# Nanobody design against a spore coat protein U/FanG domain

The target is a bacterial spore coat protein U/FanG domain-containing protein.

Target sequence: MLLCLFLVGRAQAACTVSATGINFGVYDTFAVTPLDSTGSITVSCDRNPPTDVTVAIGPSGTSGGFTPRMMGQASRPGRLNYNLFTNASRNVIWGDGTGGTATVFLRKINRNHPETATIYGRIPPLQSVASGSYSDRLTVTITP

Starting nanobody, numbered sequentially along the chain: EVQLVESGGGLVQAGGSLRLSCVASGIDVSEYSLAWYRQPPGNERDWVATIRLDLTAYADSVKGRFTVSRDNAKNTLYLQMNSLEPEDTATYYCWDQENAIWGQGTLVTVSS

Here is the predicted structure of the unmutated complex.
């Protein structure tokens, strides 16, 4: 069972965003500990003087929300709950700033100084799901 | 039709205990992966505990204080909450993994 997240960045005029996907690897439906992984978002801006940027991650393309985000199967009904966090303790949900979610603030970005933020992902344990591949698509929005 | 109905929420002082119930219909709780999630005021819903077959798992913030269980004869999922803290204040939801169904939620308020 392969679990992947696809993040799609929305660029603003002078800034671009790139993201690694998050690969959680194999989910054992009998494991009693969460499955954790990380990814990153890098923002580069062609600005002089440098600019500050707010980074939001949108709701799940599968569930339509943050409570929780879900991975899905192509052409199948299986769903896996997961979420993305701003911190290593995984207790602050990275979203768009609504509903108690947080955004990430990156400072002093220009062409010579891109900035990178770490995404902390978690899949709760013991979810009974069919075998196969699960994925979700997320939009990353940067606001200079 | 699958339905989940939570109850047992209320106001409790810090250090106290509550037991939440989730009565299921349209499914057999003994055969399904069932979970508790909670949504603190002004925050999004987050995972608390899951029971599947004879296995249980808990979020770090509740380990040792909360116990998830079920009564198959009553088709009911429970969450026993002990040593409650103000940070446990939230609306608690029951979740059916296989059918992707939420209950309506029950509010727990823990006062200092």
């Amino acid at each position: 069972m392969l679990l992947c997240l696809f993040l799609v960045g929305r660029a603003q005029a002078a800034c671009t965003v790139s993201a690694t996907g998050i690969n959680f690897g194999v989910y054992d439906t009998f494991a009693v500990t969460p499955l954790d992984s990380t990814g990153s978002i890098t923002v580069s801006c062609d600005r002089n003087p440098p600019t500050d940027v707010t980074v939001a991650i949108g709701p799940s393309g599968t569930s339509g929300g943050f409570t929780p985000r879900m991975m899905g199967q192509a052409s199948r009904p299986g769903r896996l709950n997961y979420n993305l966090f701003t911190n290593a303790s995984r207790n602050v949900i990275w979203g768009d700033g609504t509903g108690g979610t947080a955004t990430v603030f990156l400072r002093k970005i220009n062409r010579n100084h891109p900035e990178t933020a770490t995404i902390y992902g978690r899949i709760p344990p013991l979810q009974s799901v069919a075998s196969g591949s699960y994925s979700d698509r997320l939009t990353v929005t940067i606001t200079p | 039709e699958v339905q989940l109905v939570e109850s047992g929420g209320g106001l409790v002082q810090a250090g106290g205990s509550l037991r939440l119930s989730c009565v299921a219909s349209g499914i057999d709780v003994s055969e399904y992966s069932l979970a508790w999630y909670r949504q603190p005021p002004g925050n999004e819903r987050d995972w608390v505990a899951t029971i599947r077959l004879d296995l249980t798992a808990y979020a770090d913030s509740v380990k040792g204080r909360f116990t998830v269980s079920r009564d198959n004869a009553k088709n009911t999922l429970y969450l026993q909450m002990n040593s409650l803290e103000p940070e446990d204040t939230a609306t608690y939801y029951c979740w059916d993994q296989e059918n992707a169904i939420w209950g309506q939620g029950t509010l727990v308020t823990v006062s200092s």

Every structure and outcome here comes from computation rather than measurement.

## 1. R52Y and L53R

What happens when the binder's CDR2 takes R52Y and L53R?

The pair is predicted to be neutral, so the starting nanobody remains the working design. Binder Arg52 hydrogen-bonds to target Thr29 and lies against Phe30, Leu126 and Ser128. Tyrosine gives up Thr29 and Leu126 but adds a hydrogen bond to Ser128, plausibly an even trade. Binder Arg53 meets target Phe30 as leucine did.

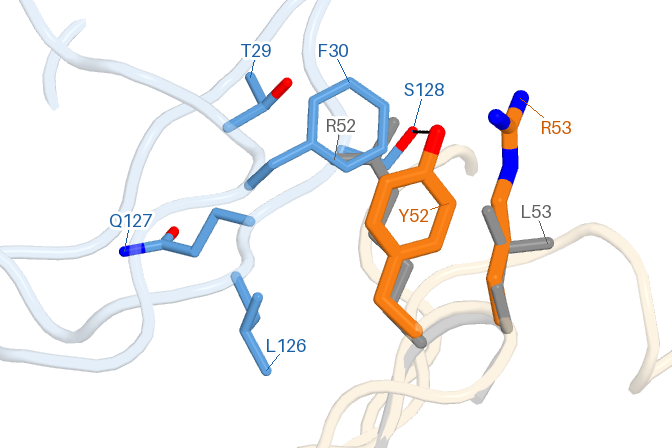
R52Y and L53R near target Thr29, Phe30 and Ser128, with old side chains gray, new ones orange and target residues blue. Throughout, dashed lines are the polar contacts of just the one model drawn; some don't hold up in repeat predictions, and the text doesn't count them.

## 2. D28I and L53R

How does L53R fare alongside D28I in CDR1?

Predicted binding is about the same, and neither mutation is kept. Binder residue 28 has no steady target contact in either form. Arg53 loses hold of target Phe30, while binder Arg52 gains a hydrogen bond to target Ser128. The contact from position 53 may be dispensable.

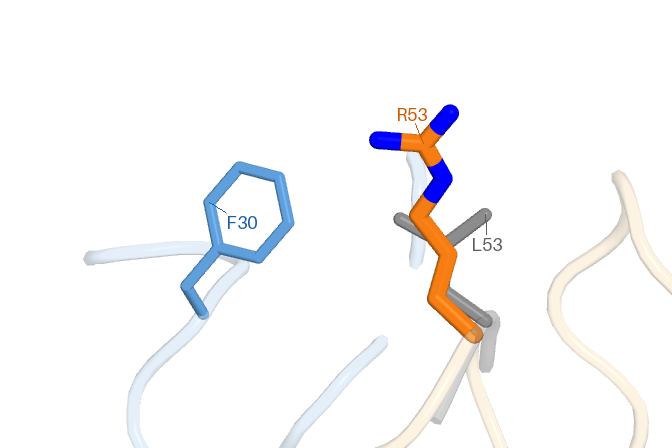
L53R beside target Phe30.

## 3. S33R, T50D and R52S

What follows from S33R in CDR1 with T50D and R52S in CDR2?

This variant is a far poorer predicted binder and is dropped. It cannot be placed reliably on the target, so only the old contacts offer clues. Binder Ser33 hydrogen-bonds to the backbone of target Leu126, while Thr50 and Arg52 rest against that leucine. Arginine may crowd position 33, aspartate brings charge to a nonpolar contact, and serine lacks Arg52's reach.

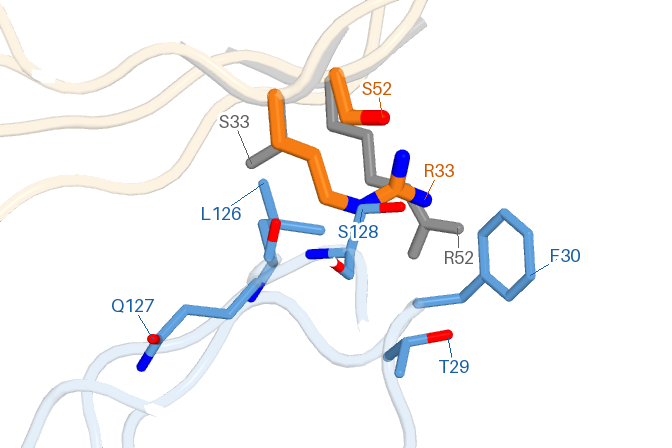
S33R and R52S overlaid on the earlier pose, near target Thr29, Phe30, Leu126 and Ser128.

## 4. R52Q, A57Y and Q97Y

How do R52Q and A57Y in CDR2 combine with Q97Y in CDR3?

They are predicted to be strongly deleterious, leaving the working design unchanged. No dependable pose emerges. Binder Ala57 nestles against target Val32, Pro125 and Leu126, where a tyrosine may not fit. The variant also replaces Arg52 and Gln97, the latter a hydrogen-bond partner of target Gln127 and the Arg79 backbone. Any of these could matter.

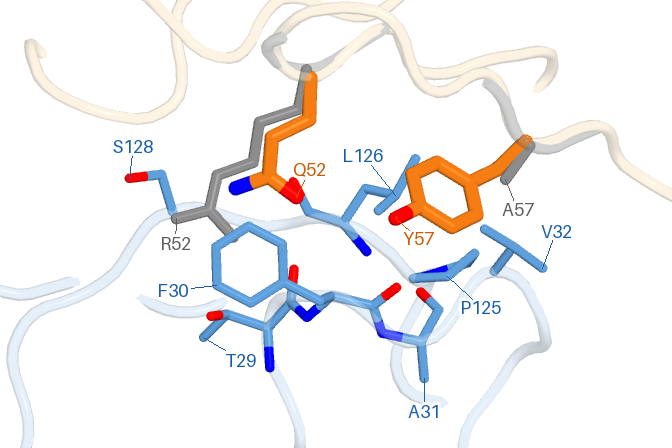
R52Q and A57Y overlaid on the earlier pose, near target Phe30, Val32, Pro125 and Leu126.

## 5. D28I, R52Y and L53R

What if D28I, R52Y and L53R come together?

The prediction is neutral, and the starting design stays. As in trial 1, binder Tyr52 lies against target Phe30 and hydrogen-bonds to Ser128, while Arg53 touches Phe30. The only addition, Ile28, forms no lasting contact and appears to matter little.

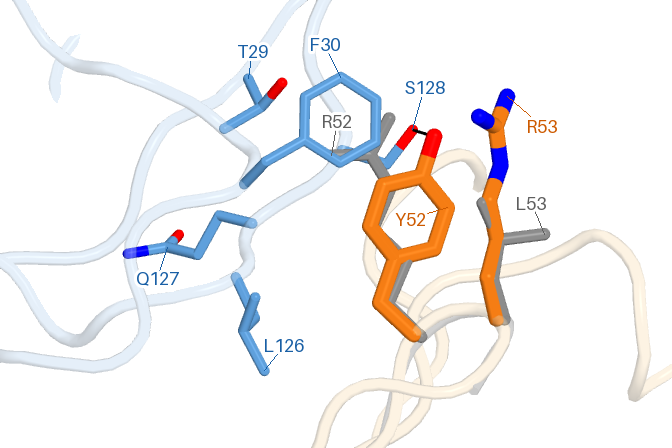
R52Y and L53R near target Thr29, Phe30 and Ser128.

## 6. T50D, L53Y and L55D

How does CDR2 respond to T50D, L53Y and L55D?

A much poorer predicted binder results, and it is set aside. Its position on the target is uncertain. Binder Leu55 ordinarily covers target Phe30, Val32 and Leu126, with Thr50 also on Leu126. Aspartates would be costly to strip of water against this hydrophobic patch, a likely explanation, although the effect of Tyr53 cannot be separated.

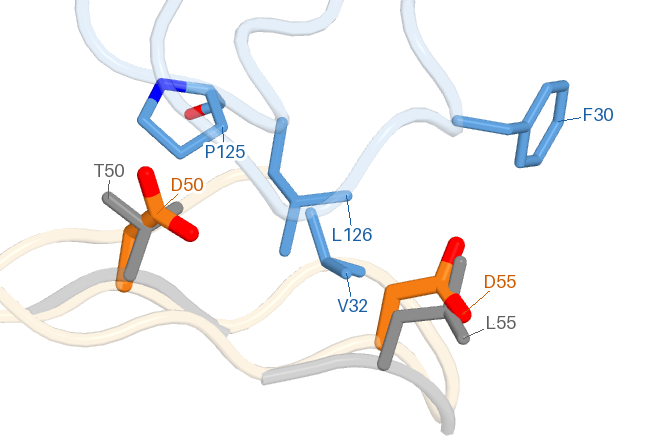
L55D and T50D overlaid on the earlier pose, near target Phe30, Val32 and Leu126.

## 7. T50V, L55S and A57P

What do the uncharged CDR2 substitutions T50V, L55S and A57P do?

The set is predicted to be highly deleterious and is discarded, with no credible pose. All three original binder residues touch target Leu126. Valine resembles threonine in shape, but serine removes most of Leu55's nonpolar surface, and proline may distort the backbone beside target Pro125.

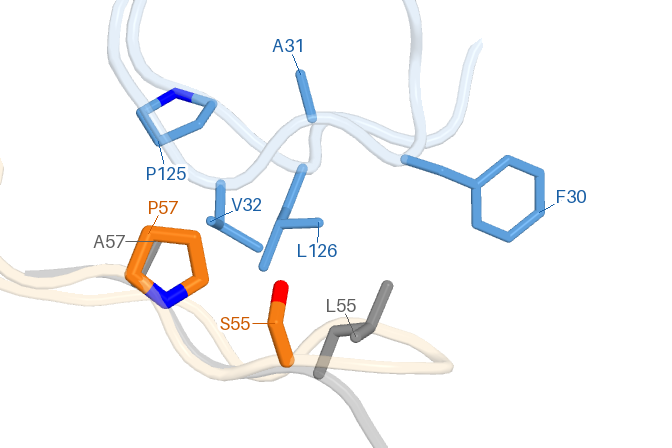
L55S and A57P overlaid on the earlier pose, near target Val32, Pro125 and Leu126.

## 8. L53I and A57T

What is the effect of L53I and A57T, both in CDR2?

The variant is a far poorer predicted binder, so neither is retained. The model finds no firm placement. Both mutations introduce branching next to the backbone. Threonine may overfill binder Ala57's space against target Val32, Pro125 and Leu126, or isoleucine may disturb the loop beside target Phe30.

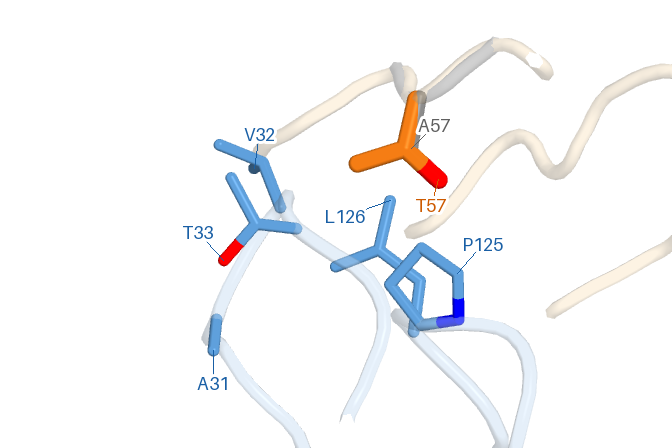
A57T overlaid on the earlier pose, near target Val32, Pro125 and Leu126.

## 9. R52P, L55I and E98D

Where do R52P and L55I in CDR2, plus E98D in CDR3, lead?

Together they are predicted to be severely deleterious and are rejected. Without a reliable pose, the causes are conjecture. Proline removes binder Arg52's hydrogen bonds to target Thr29, isoleucine reshapes the contact with the hydrophobic patch, and aspartate may fall short of target Ser128, which binder Glu98 hydrogen-bonds.

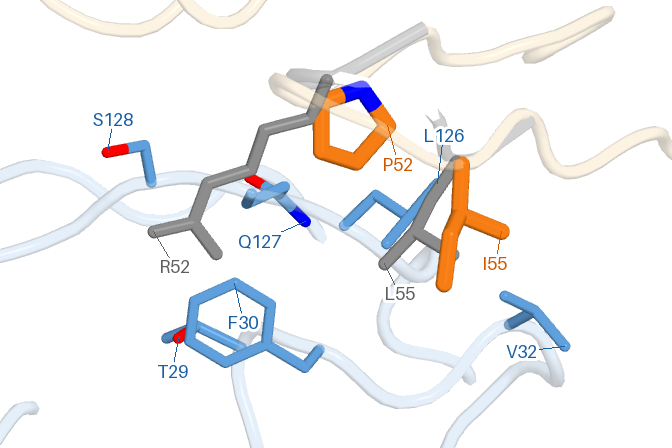
R52P and L55I overlaid on the earlier pose, near target Thr29, Phe30, Val32 and Leu126.

## 10. Y32H and R52Y

What does R52Y do when paired with Y32H in CDR1?

This is a much better predicted binder and becomes the working design. Binder Tyr52 again sets its ring against target Phe30 and hydrogen-bonds to Ser128, while residue 32 makes no steady target contact before or after. Since Tyr52 made the same contacts in neutral trials 1 and 5, they do not explain the gain. His32 might act indirectly, but neither mutation is tested alone.

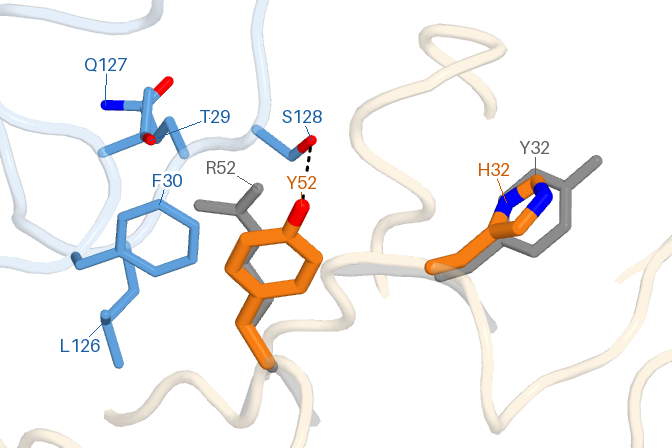
R52Y and Y32H, with target Thr29, Phe30 and Ser128.

## 11. T50I, L55A and T56A

With His32 and Tyr52 in place, how do T50I, L55A and T56A in CDR2 perform?

They are predicted to be deleterious and are not adopted. Binder Ile50 extends its contact from target Leu126 to Pro125 and Gln127. However, Ala55 loses target Phe30 and Val32, and binder Ala57 slips off Leu126. Residue 56 only grazes the target either way. Thinner coverage of the hydrophobic patch probably outweighs Ile50's added reach.

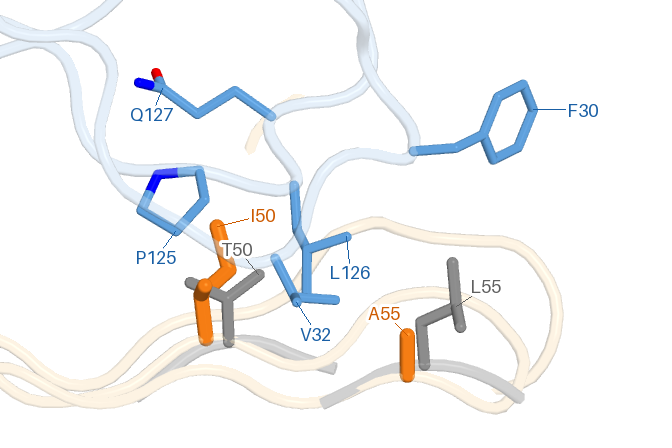
T50I and L55A near target Phe30, Val32, Pro125 and Leu126.

## 12. S33D and L55V

What comes of S33D in CDR1 and L55V in CDR2?

The pair gives a far poorer predicted binder, with no trustworthy pose, and is abandoned. Unlike binder Ser33, a charged aspartate cannot donate a side-chain hydrogen bond, which may spoil the link to the target's Leu126 backbone. Valine stays hydrophobic but may be too short to span target Phe30, Val32 and Leu126.

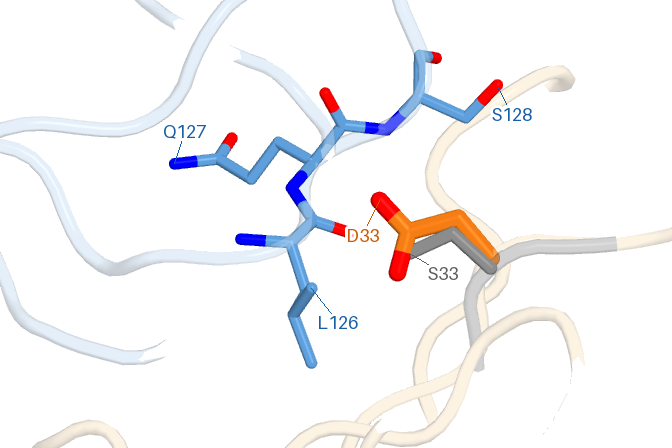
S33D overlaid on the earlier pose, near target Leu126, Gln127 and Ser128.

## 13. Y52H, L53I and L55Y

How do Y52H, L53I and L55Y affect CDR2?

The predicted effect is strongly deleterious, so the working design stands. The binding arrangement is unresolved. Histidine may miss binder Tyr52's hydrogen bond to target Ser128, and tyrosine may be too bulky for Leu55's site. Binder Leu53 only brushes target Phe30 by now, so any harm from isoleucine could involve loop shape.

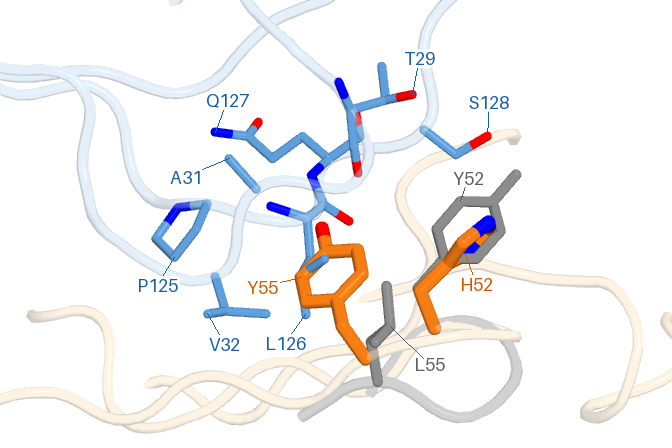
L55Y and Y52H overlaid on the earlier pose, near target Val32, Leu126 and Ser128.

## 14. S33Y and W95N

What happens with S33Y in CDR1 and W95N in CDR3?

Predicted to be highly deleterious, this pair is also left behind, and no convincing complex emerges. Tyrosine may crowd binder Ser33's place beside target Leu126 and Ser128. Asparagine removes the broad ring that binder Trp95 lays against target Met70 and Asn81. Either could account for the loss.

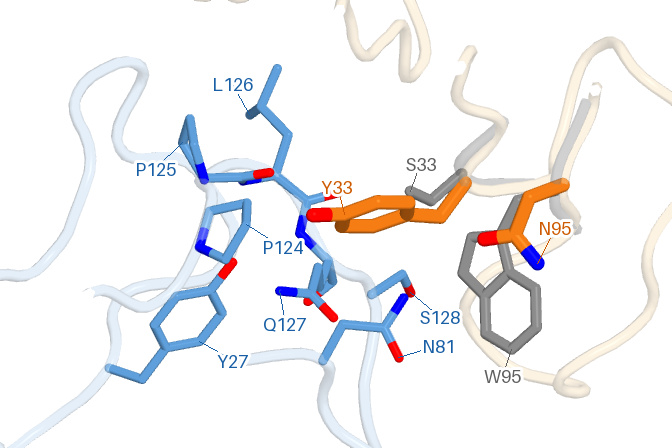
S33Y and W95N overlaid on the earlier pose, near target Asn81, Leu126 and Ser128.

## 15. E31R, L53R and A100R

What does an arginine in each CDR do, through E31R, L53R and A100R?

The combination is predicted to be beneficial, and all three join the working design. Binder Ala100 had no steady contact, whereas Arg100 hydrogen-bonds to the backbone of target Pro77 and lies along Arg79. Binder Arg53 meets target Phe30 more fully, residue 31 still lacks a steady partner, and Tyr52 loses its hydrogen bond to target Ser128. Arg100's reach is a plausible source of the gain, though it is not isolated.

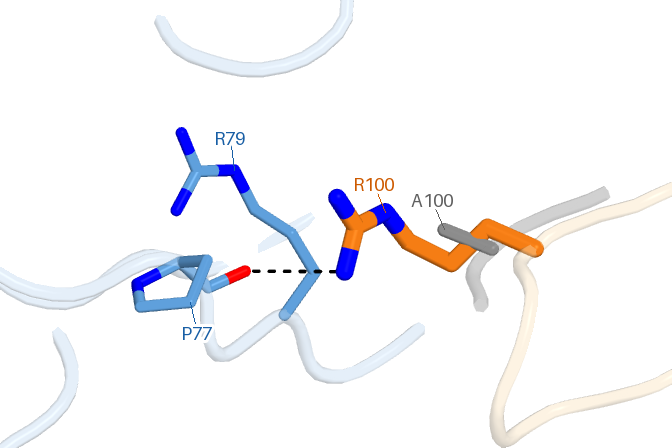
A100R beside target Pro77 and Arg79.

## 16. T56V and W95H

How does this design take T56V in CDR2 and W95H in CDR3?

It becomes a poorer predicted binder, and both are dropped. Residue 56 remains marginal to the interface. Binder His95 hydrogen-bonds to target Asn81 but loses tryptophan's packing against Met70 and Asn81. Binder Tyr52, Gln97 and Glu98 all gain contacts with target Ser128, yet these apparently cannot make up for the smaller ring.

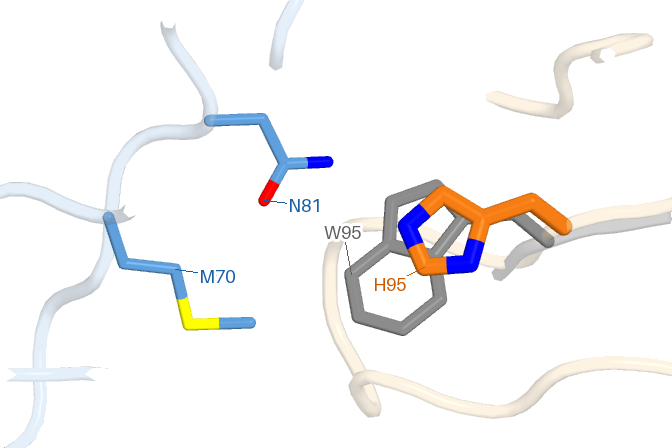
W95H beside target Met70 and Asn81.

## What the predictions favor

The best design, from trial 15, carries E31R, Y32H, R52Y, L53R and A100R. It is a far better predicted binder than the start, with a confidently modelled interface.

Final sequence: EVQLVESGGGLVQAGGSLRLSCVASGIDVSRHSLAWYRQPPGNERDWVATIYRDLTAYADSVKGRFTVSRDNAKNTLYLQMNSLEPEDTATYYCWDQENRIWGQGTLVTVSS

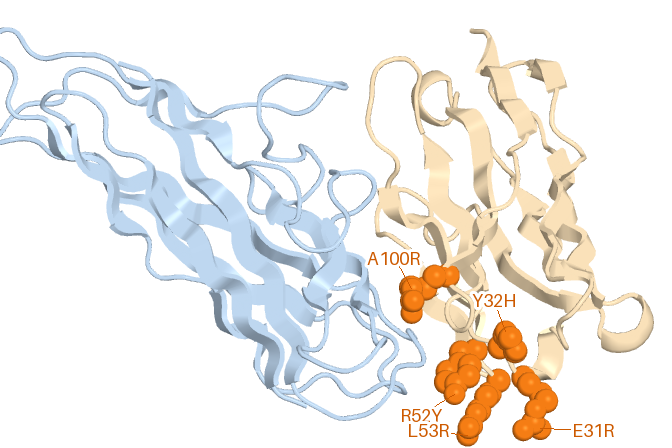
The final complex, with the target pale blue, the binder pale orange and the side chains that differ from the start as orange spheres.

Because mutations came in groups, single-position preferences are inferences. The predictions favor covering the target's hydrophobic Phe30, Val32, Pro125 and Leu126 with a closely fitted CDR2: uncharged Thr50, long Arg52 or aromatic Tyr52, Leu55 and small Ala57. Position 53 accepts leucine or arginine. Binder His32 accompanies the largest gain, for reasons the contacts leave open.

Around that patch, they favor polar binder side chains: small Ser33 for the target's Leu126 backbone, Gln97 for its Arg79 backbone, Glu98 for Ser128 and long Arg100 for the Pro77 backbone. Target Met70 and Asn81 appear to suit a large aromatic, Trp95.

The unmutated framework also carries the interface. Binder Tyr37 hydrogen-bonds to target Asn81, Gly42 to Gly100, and Glu44 to Thr67 and Gly99. Binder Arg45 rests on target Thr67, Trp47 on Pro124 and Pro125, and Trp102 on Pro68.

The predictions argue against charge or bulk at binder position 33, aspartate at 50, isoleucine at 53, replacing Leu55, enlarging Ala57, proline in CDR2 and shrinking Trp95.